Researcher: The target is a GIY-YIG domain-containing protein from Bacteroidota.

Target sequence: MEFIVYILFSESKNKFYIGYTSNLQERIIRHNQKSKGFTGNVKDWKVVYTQKHETKELAHKRELQIKSWKSRIKIKQLISKED

Starting nanobody, numbered sequentially: EVQLVESGGGVVQPGGSLRLSCAASGFTVRRYYMHWVRQAPGKGPEWVSSIDPNSGVTLYADSVKGRFTISRDNSKNTLYLQMNSLRPEDTALYYCARTWGLSLDILLNGKGFDYSSQGTLVTVSS

Predicted structure:
Amino acid sequence: MEFIVYILFSESKNKFYIGYTSNLQERIIRHNQKSKGFTGNVKDWKVVYTQKHETKELAHKRELQIKSWKSRIKIKQLISKED
Amino acid sequence: EVQLVESGGGVVQPGGSLRLSCAASGFTVRRYYMHWVRQAPGKGPEWVSSIDPNSGVTLYADSVKGRFTISRDNSKNTLYLQMNSLRPEDTALYYCARTWGLSLDILLNGKGFDYSSQGTLVTVSS
């Protein structure tokens, strides 16, 4: 079983969201469908970065690492450097 | 100039296999989400599969999971769809498409692409 760290971007909110999941497809749908009134009725979240990990613990550690940057610049660099 | 040119369509019997190719020019396939989309006669577009630019995570519509495999060859700048155990309901025009990210509009509606190819017909019939 693989775990995926992902970054979402919303153009309308101009915001990033970092998380991890074992089922990216389901999670993307849930982020956009669960947002009835809660995440501001925004349905334009899109995945812009992923990274595979072998365990939940590795994925969670990476998620926390990325969140710890508190830096849009570093997040943008991460997204573009994987090209 | 961005171009996507697909090939590999044809007529095949139920249970058969086909491999579709989508050659890209004007951009590097590794830098974008790449997708396969199909449109059956008289129906709207249906998202089939996607491959992530960074880690190469693959995603599939429930209707094709376990039968279809998306892949890419970065040295040839080409996207592929291996279709096995084909069924009559897989009959459709298949095309490849590109986006910067993976949105819900793509997954649910098969829309929102930066660029798409013209399409290649796959017919599954006796």
């Amino acid at each position: 079983m693989e775990f995926i760290v992902y970054i979402l971007f919303s153009e309308s909110k101009n915001k990033f969201y970092i998380g991890y999941t074992s089922n990216l497809q389901e999670r993307i749908i849930r982020h956009n469908q669960k947002s009835k009134g809660f995440t501001g009725n925004v349905k334009d979240w899109k995945v812009v970065y992923t990274q595979k990990h072998e365990t939940k613990e590795l994925a969670h550690k990476r998620e926390l690492q990325i969140k710890s940057w508190k830096s849009r610049i570093k997040i943008k660099q991460l997204i573009s450097k994987e090209d | 100039e961005v171009q996507l040119v697909e090939s590999g369509g044809g007529v095949v019997q139920p249970g058969g296999s086909l491999r579709l190719s989508c050659a890209a020019s004007g951009f590097t396939v590794r830098r974008y989400y790449m997708h396969w989309v199909r449109q059956a006669p008289g129906k709207g577009p249906e998202w089939v599969s996607s491959i992530d630019p960074n880690s190469g995570v693959t995603l599939y519509a429930d209707s094709v999971k376990g039968r279809f495999t998306i892949s890419r060859d970065n040295s040839k700048n080409t996207l592929y769809l291996q279709m096995n155990s084909l069924r009559p309901e897989d009959t459709a025009l298949y095309y490849c498409a590109r986006t910067w990210g993976l949105s819900l509009d793509i997954l649910l509606n098969g829309k929102g692409f930066d660029y798409s190819s013209q399409g290649t017909l796959v017919t599954v019939s006796s």

Modeller: All structures and binding effects here are computed, not measured.

Researcher: What do the binder substitutions D52T and N54Y do?

Modeller: Computed binding goes up, and both are carried forward. T52 keeps the aspartate's hydrogen bond and packing with target T50, without the charge. Y54 lies against target K81, whereas the asparagine met target Y49. Elsewhere, binder R31 gains a salt bridge to target E82, and binder Y33 rests on target V48 and hydrogen-bonds to its backbone. Neither substitution can take the credit alone.

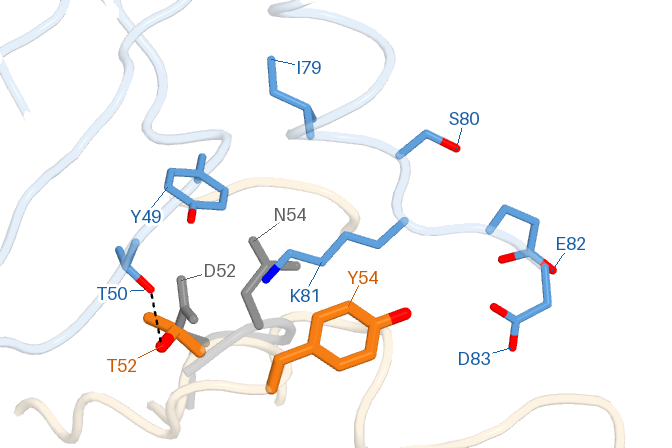
N54Y and D52T near target Y49, T50 and K81, with old side chains gray, new ones orange and target residues blue. Dashes in these pictures mark polar contacts in a single prediction; the text counts only contacts that most of the models share.

Researcher: What about adding Y33Q and V57Q?

Modeller: That mutant is predicted to impair binding and is set aside. Y33 covered target V47 and V48 and hydrogen-bonded to the target backbone at V48 and Y49; glutamine only grazes V47. Q57 keeps the valine's contacts with target I4 and K52 and adds a hydrogen bond to target E2. However, binder G56 loses its backbone bond to target K52, and binder L102 its packing against target V47. Together, the losses may outweigh the new bond.

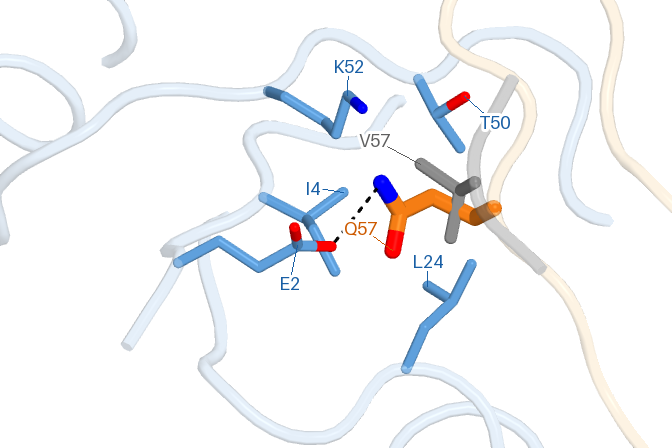
V57Q beside target E2, I4 and K52.

Researcher: And Y54D with L59H?

Modeller: Predicted affinity decreases sharply. Y54 lay against target K81, and L59 against target Q25, but the mutant cannot be placed reliably, so its contacts are unknown. One possibility is that aspartate is repelled by the target's nearby E82 and D83.

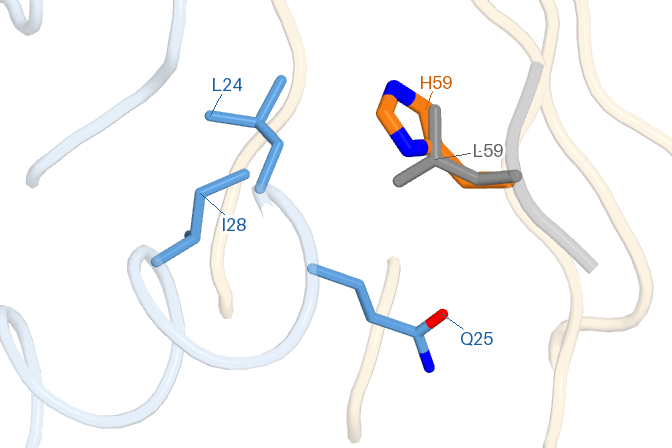
L59H with target L24, Q25 and I28.

Researcher: How do R31N and V57T fare?

Modeller: Computed binding goes far down, and no dependable binding mode emerges. Asparagine lacks the charge for R31's salt bridge to target E82, while threonine puts a hydroxyl where valine met target I4 and K52. Either could be costly.

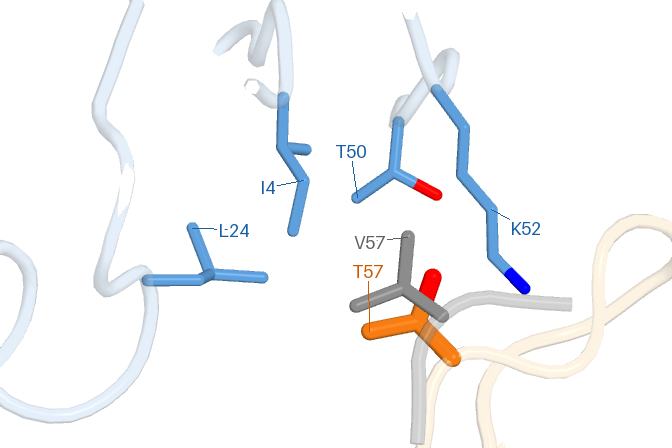
V57T among target I4, L24, T50 and K52.

Researcher: What happens with R31H, V57Q, W100E and S103Q together?

Modeller: They are predicted to impair binding severely. In the best design so far, R31 pairs with target E82, V57 touches target I4 and K52, W100 rests on target K46 and V48, and S103 also meets K46. The mutant's position on the target is uncertain, so the loss cannot be traced to any one of these.

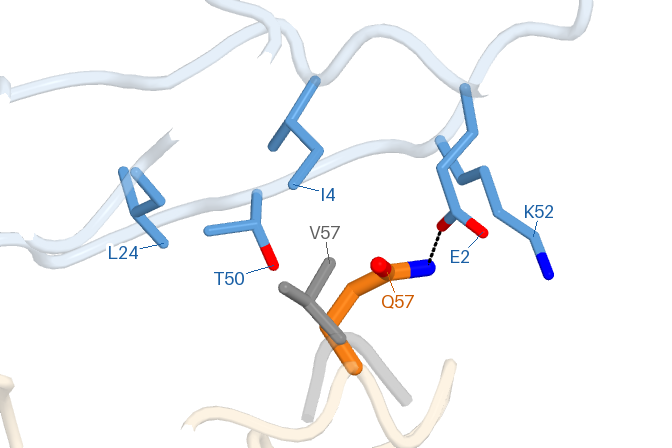
V57Q with target E2, I4, L24 and K52.

Researcher: What about Y54R and L102I?

Modeller: Predicted affinity increases, making this the best design so far. Where tyrosine touched target K81, arginine runs along target K81, E82 and D83 and hydrogen-bonds to the E82 backbone. A long, positive side chain plausibly suits this acidic tail. I102 keeps the leucine's contact with target I28 and its backbone-to-backbone bond with target V47, though it no longer packs against V47. The contacts point toward arginine, but the two effects are not separated.

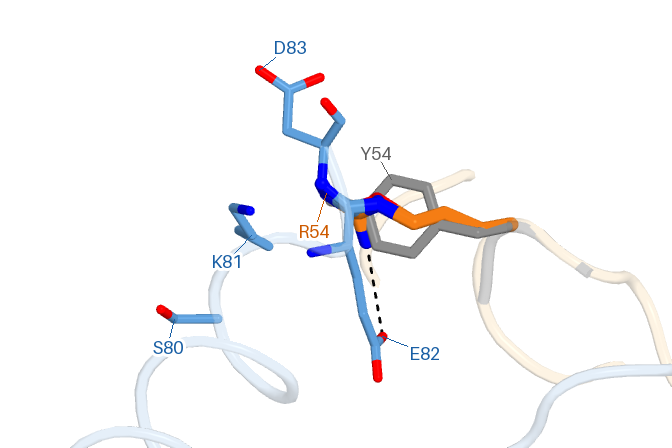
Y54R alongside target K81, E82 and D83.

Researcher: On that background, what do P53K, G101I, I102V and L104W do?

Modeller: Computed binding drops steeply, with no trustworthy placement. P53 only brushed target T50, and G101 target K46 and V47, but proline and glycine may matter for loop shape. I102 met target I28, and L104 met target I29 and N32, so resizing them could spoil the fit against that helix.

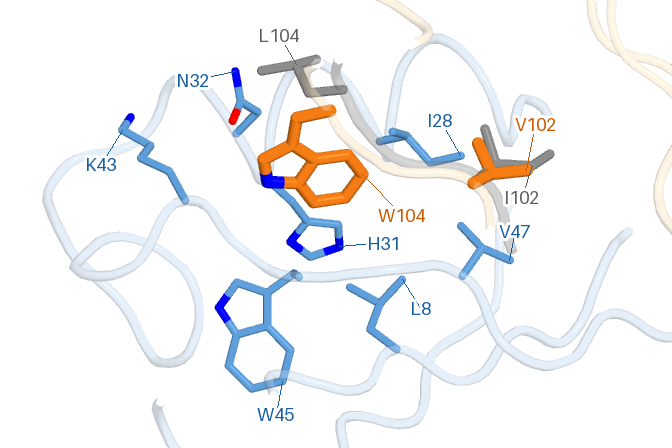
L104W and I102V near target I28, N32 and V47.

Researcher: And Y33V, P53N, R54N and I102R?

Modeller: There is a large decrease in predicted affinity, and the modelled complex is too uncertain to read. Besides replacing the proline near target T50, this mutant removes the tyrosine that bonded to the target strand and the arginine along its tail. It also puts a charge where isoleucine met the target's hydrophobic I28, probably a poor match.

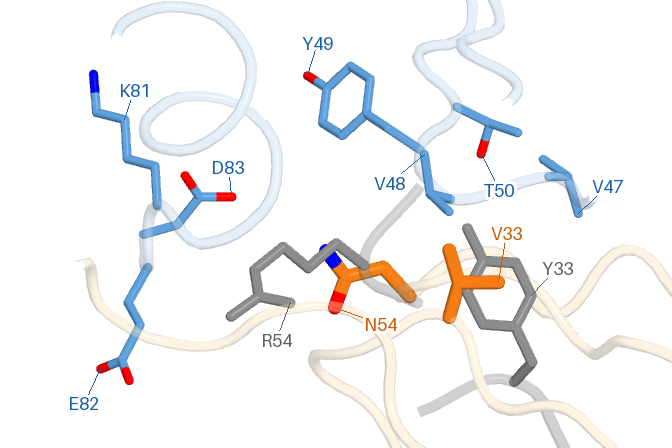
Y33V and R54N with target V47, V48, Y49 and E82.

Researcher: What comes of S55D with S103T?

Modeller: Computed binding is about unchanged, so the pair is not adopted. Aspartate gives up the serine's hydrogen bonds to target T50, keeps its backbone bond to target K52, and adds packing and a bond to the K52 backbone. T103 settles against target K46, where serine only skimmed target W45 and K46. The gains and losses may cancel.

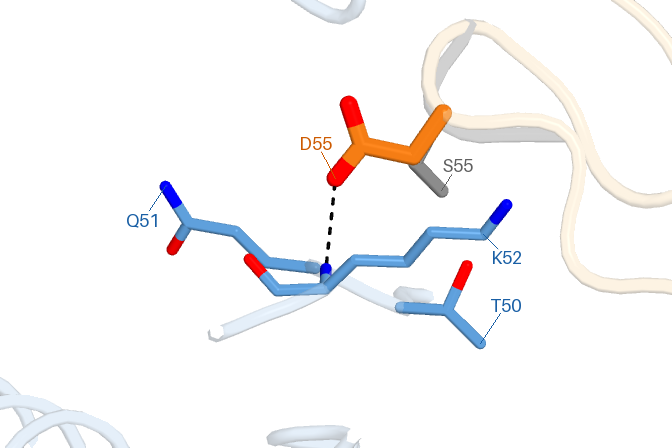
S55D beside target T50, Q51 and K52.

Researcher: How about R54F and S103F?

Modeller: This pair is predicted to impair binding greatly. F54 touches target E82 but loses the arginine's hydrogen bond and its reach to target K81 and D83. F103 leans on target K46 more than serine did, while binder I102 loses contact with target I28. A poorer fit at the tail, the helix or both could be responsible.

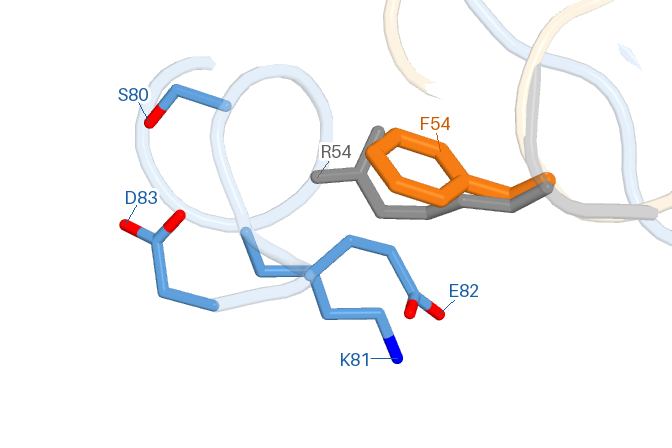
R54F next to target K81, E82 and D83.

Researcher: What do R54G, V57L, L59R and I102P give?

Modeller: Predicted affinity falls a long way, leaving no credible arrangement of the complex. The old residues all touched the target, at its tail, I4 and K52, Q25, and I28 respectively. Proline is one suspect: it constrains the backbone and lacks an amide hydrogen, so it could disrupt the bond from binder position 102 to target V47.

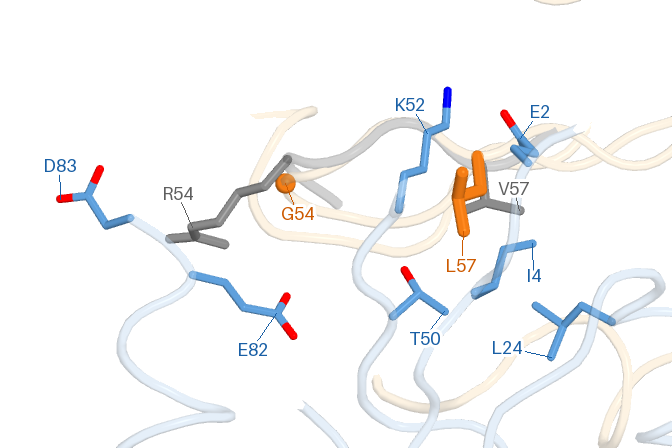
R54G and V57L laid onto the earlier design's pose, near target I4, K52, E82 and D83.

Researcher: And P53A, S55D, W100T and D105E?

Modeller: Together they are predicted to improve binding, and all are kept. D55 again trades the serine's bonds to target T50 for one to the target K52 backbone, but now lies along target T50, Q51 and K52. A53, like the proline, hardly reaches T50. T100 skims target K46, V47 and V48, where tryptophan by now only brushed V47, and neither residue at binder position 105 holds a steady contact. S55D brought no gain alongside S103T, so the contacts do not fully explain this result.

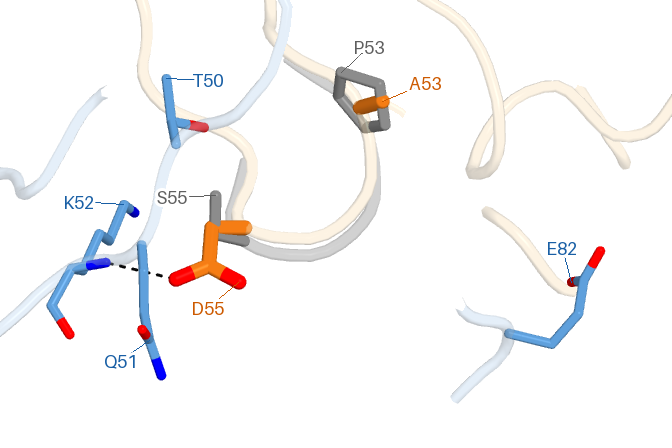
S55D and P53A near target T50, Q51 and K52.

Researcher: From there, what about R31K and D55P?

Modeller: Computed binding goes down heavily. Lysine preserves the arginine's salt bridge to target E82, but proline loses the aspartate's hydrogen bonds with target K52 and makes only faint contact with target T50, Q51 and K52. That makes proline the likelier cause.

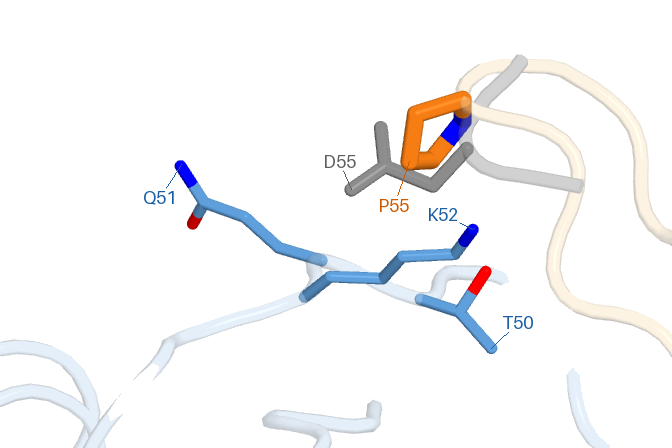
D55P with target T50, Q51 and K52.

Researcher: What is the effect of R31Q and Y33I?

Modeller: Predicted affinity holds roughly level, and the best design so far stays. Q31 still touches target E82, without the salt bridge. I33 loses the tyrosine's bonds to the target backbone at V48 and Y49 and just grazes target V47. Those interactions seem dispensable here, which cautions against blaming the earlier Y33Q mutant's decline on the tyrosine's lost bonds alone.

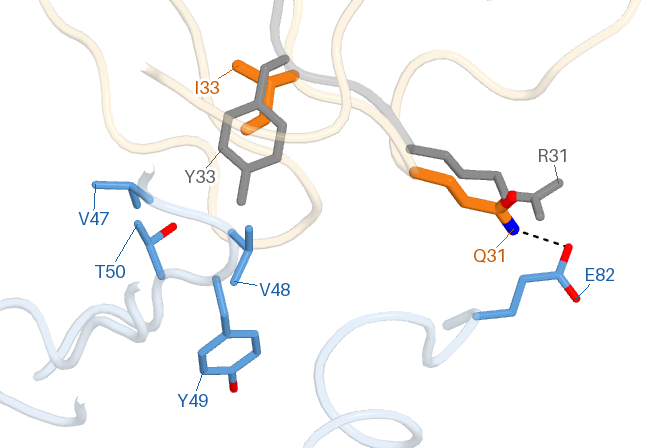
Y33I and R31Q near target V47, V48, Y49 and E82.

Researcher: And R30I with S103T?

Modeller: Predicted affinity decreases. R30 formed a salt bridge with target D83, whereas isoleucine finds no lasting partner. T103 sits more firmly on target K46 than serine did, and binder I102 gains packing with target V47. Since S103T was earlier part of a neutral pair, the lost salt bridge is the more plausible cause.

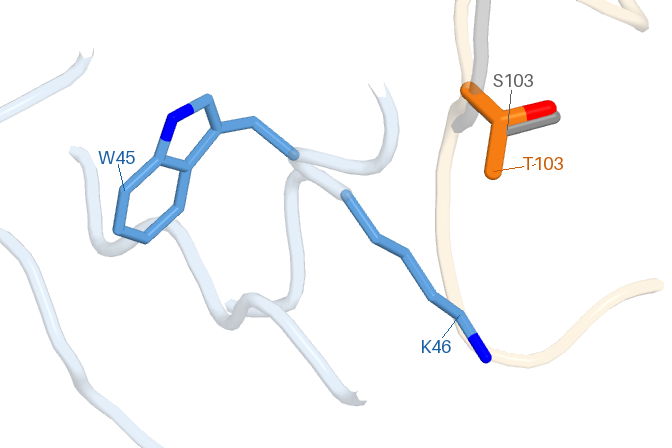
S103T beside target W45 and K46.

Researcher: What about R30K, R31H, D55E and G101Q?

Modeller: Computed binding goes down markedly. The salt bridges from binder R30 to target D83 and from binder R31 to target E82 both disappear, although H31 still touches E82. E55 keeps the aspartate's bonds with target K52 but loses packing with target T50, and Q101 rests on target K46, which glycine scarcely met. Lysine's failure to hold D83 suggests that charge alone is insufficient at binder position 30, though any of these substitutions may contribute.

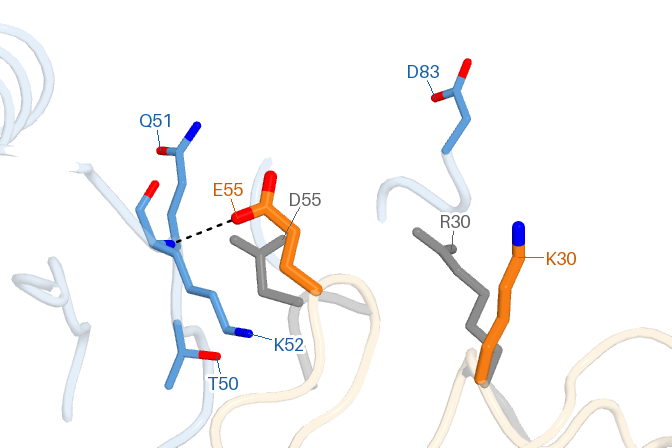
D55E and R30K with target T50, Q51, K52 and D83.

Researcher: Which design is best overall?

Modeller: The one carrying D52T, P53A, N54R, S55D, W100T, L102I and D105E. Its predicted binding is far better than the starting nanobody's, and its interface is modelled with confidence.

Its sequence is: EVQLVESGGGVVQPGGSLRLSCAASGFTVRRYYMHWVRQAPGKGPEWVSSITARDGVTLYADSVKGRFTISRDNSKNTLYLQMNSLRPEDTALYYCARTTGISLEILLNGKGFDYSSQGTLVTVSS

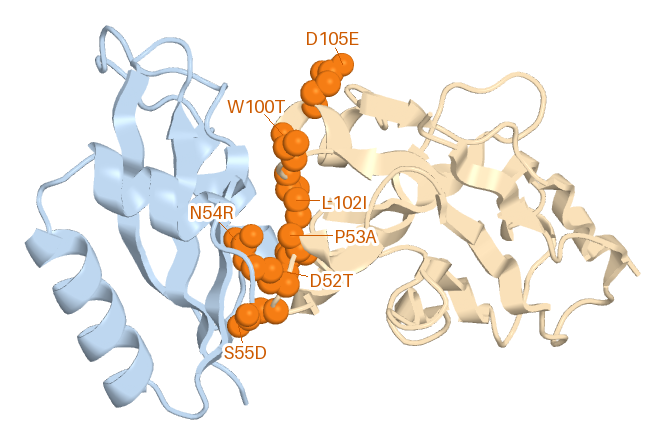
The whole final complex, with the target pale blue, the binder pale orange and side chains that differ from the start as orange spheres.

Researcher: What does this target want from a binder?

Modeller: The predictions favor nonpolar side chains against the target helix: binder W47 and L59 on its Q25, I102 and L107 on its I28, and L104 on its I29 and N32, with binder V57 spanning target I4, L24 and K52. Along the target strand they favor hydrogen bonds, from binder T52 to target T50, binder D55 and G56 to target K52, and the binder I102 backbone to target V47.

Near the acidic tail they favor arginine, particularly binder R30 opposite target D83. Binder R54 arrives with a predicted gain, though its tail contacts are not among those of the final model, and binder R31 and Y33 can be replaced together with little change.

They argue against proline at binder positions 55 and 102, where the backbone makes hydrogen bonds, against negative charge facing the tail, and against polar or charged replacements at binder positions 57, 59 and 102. Because every mutant combines substitutions, these preferences for individual positions remain inferences.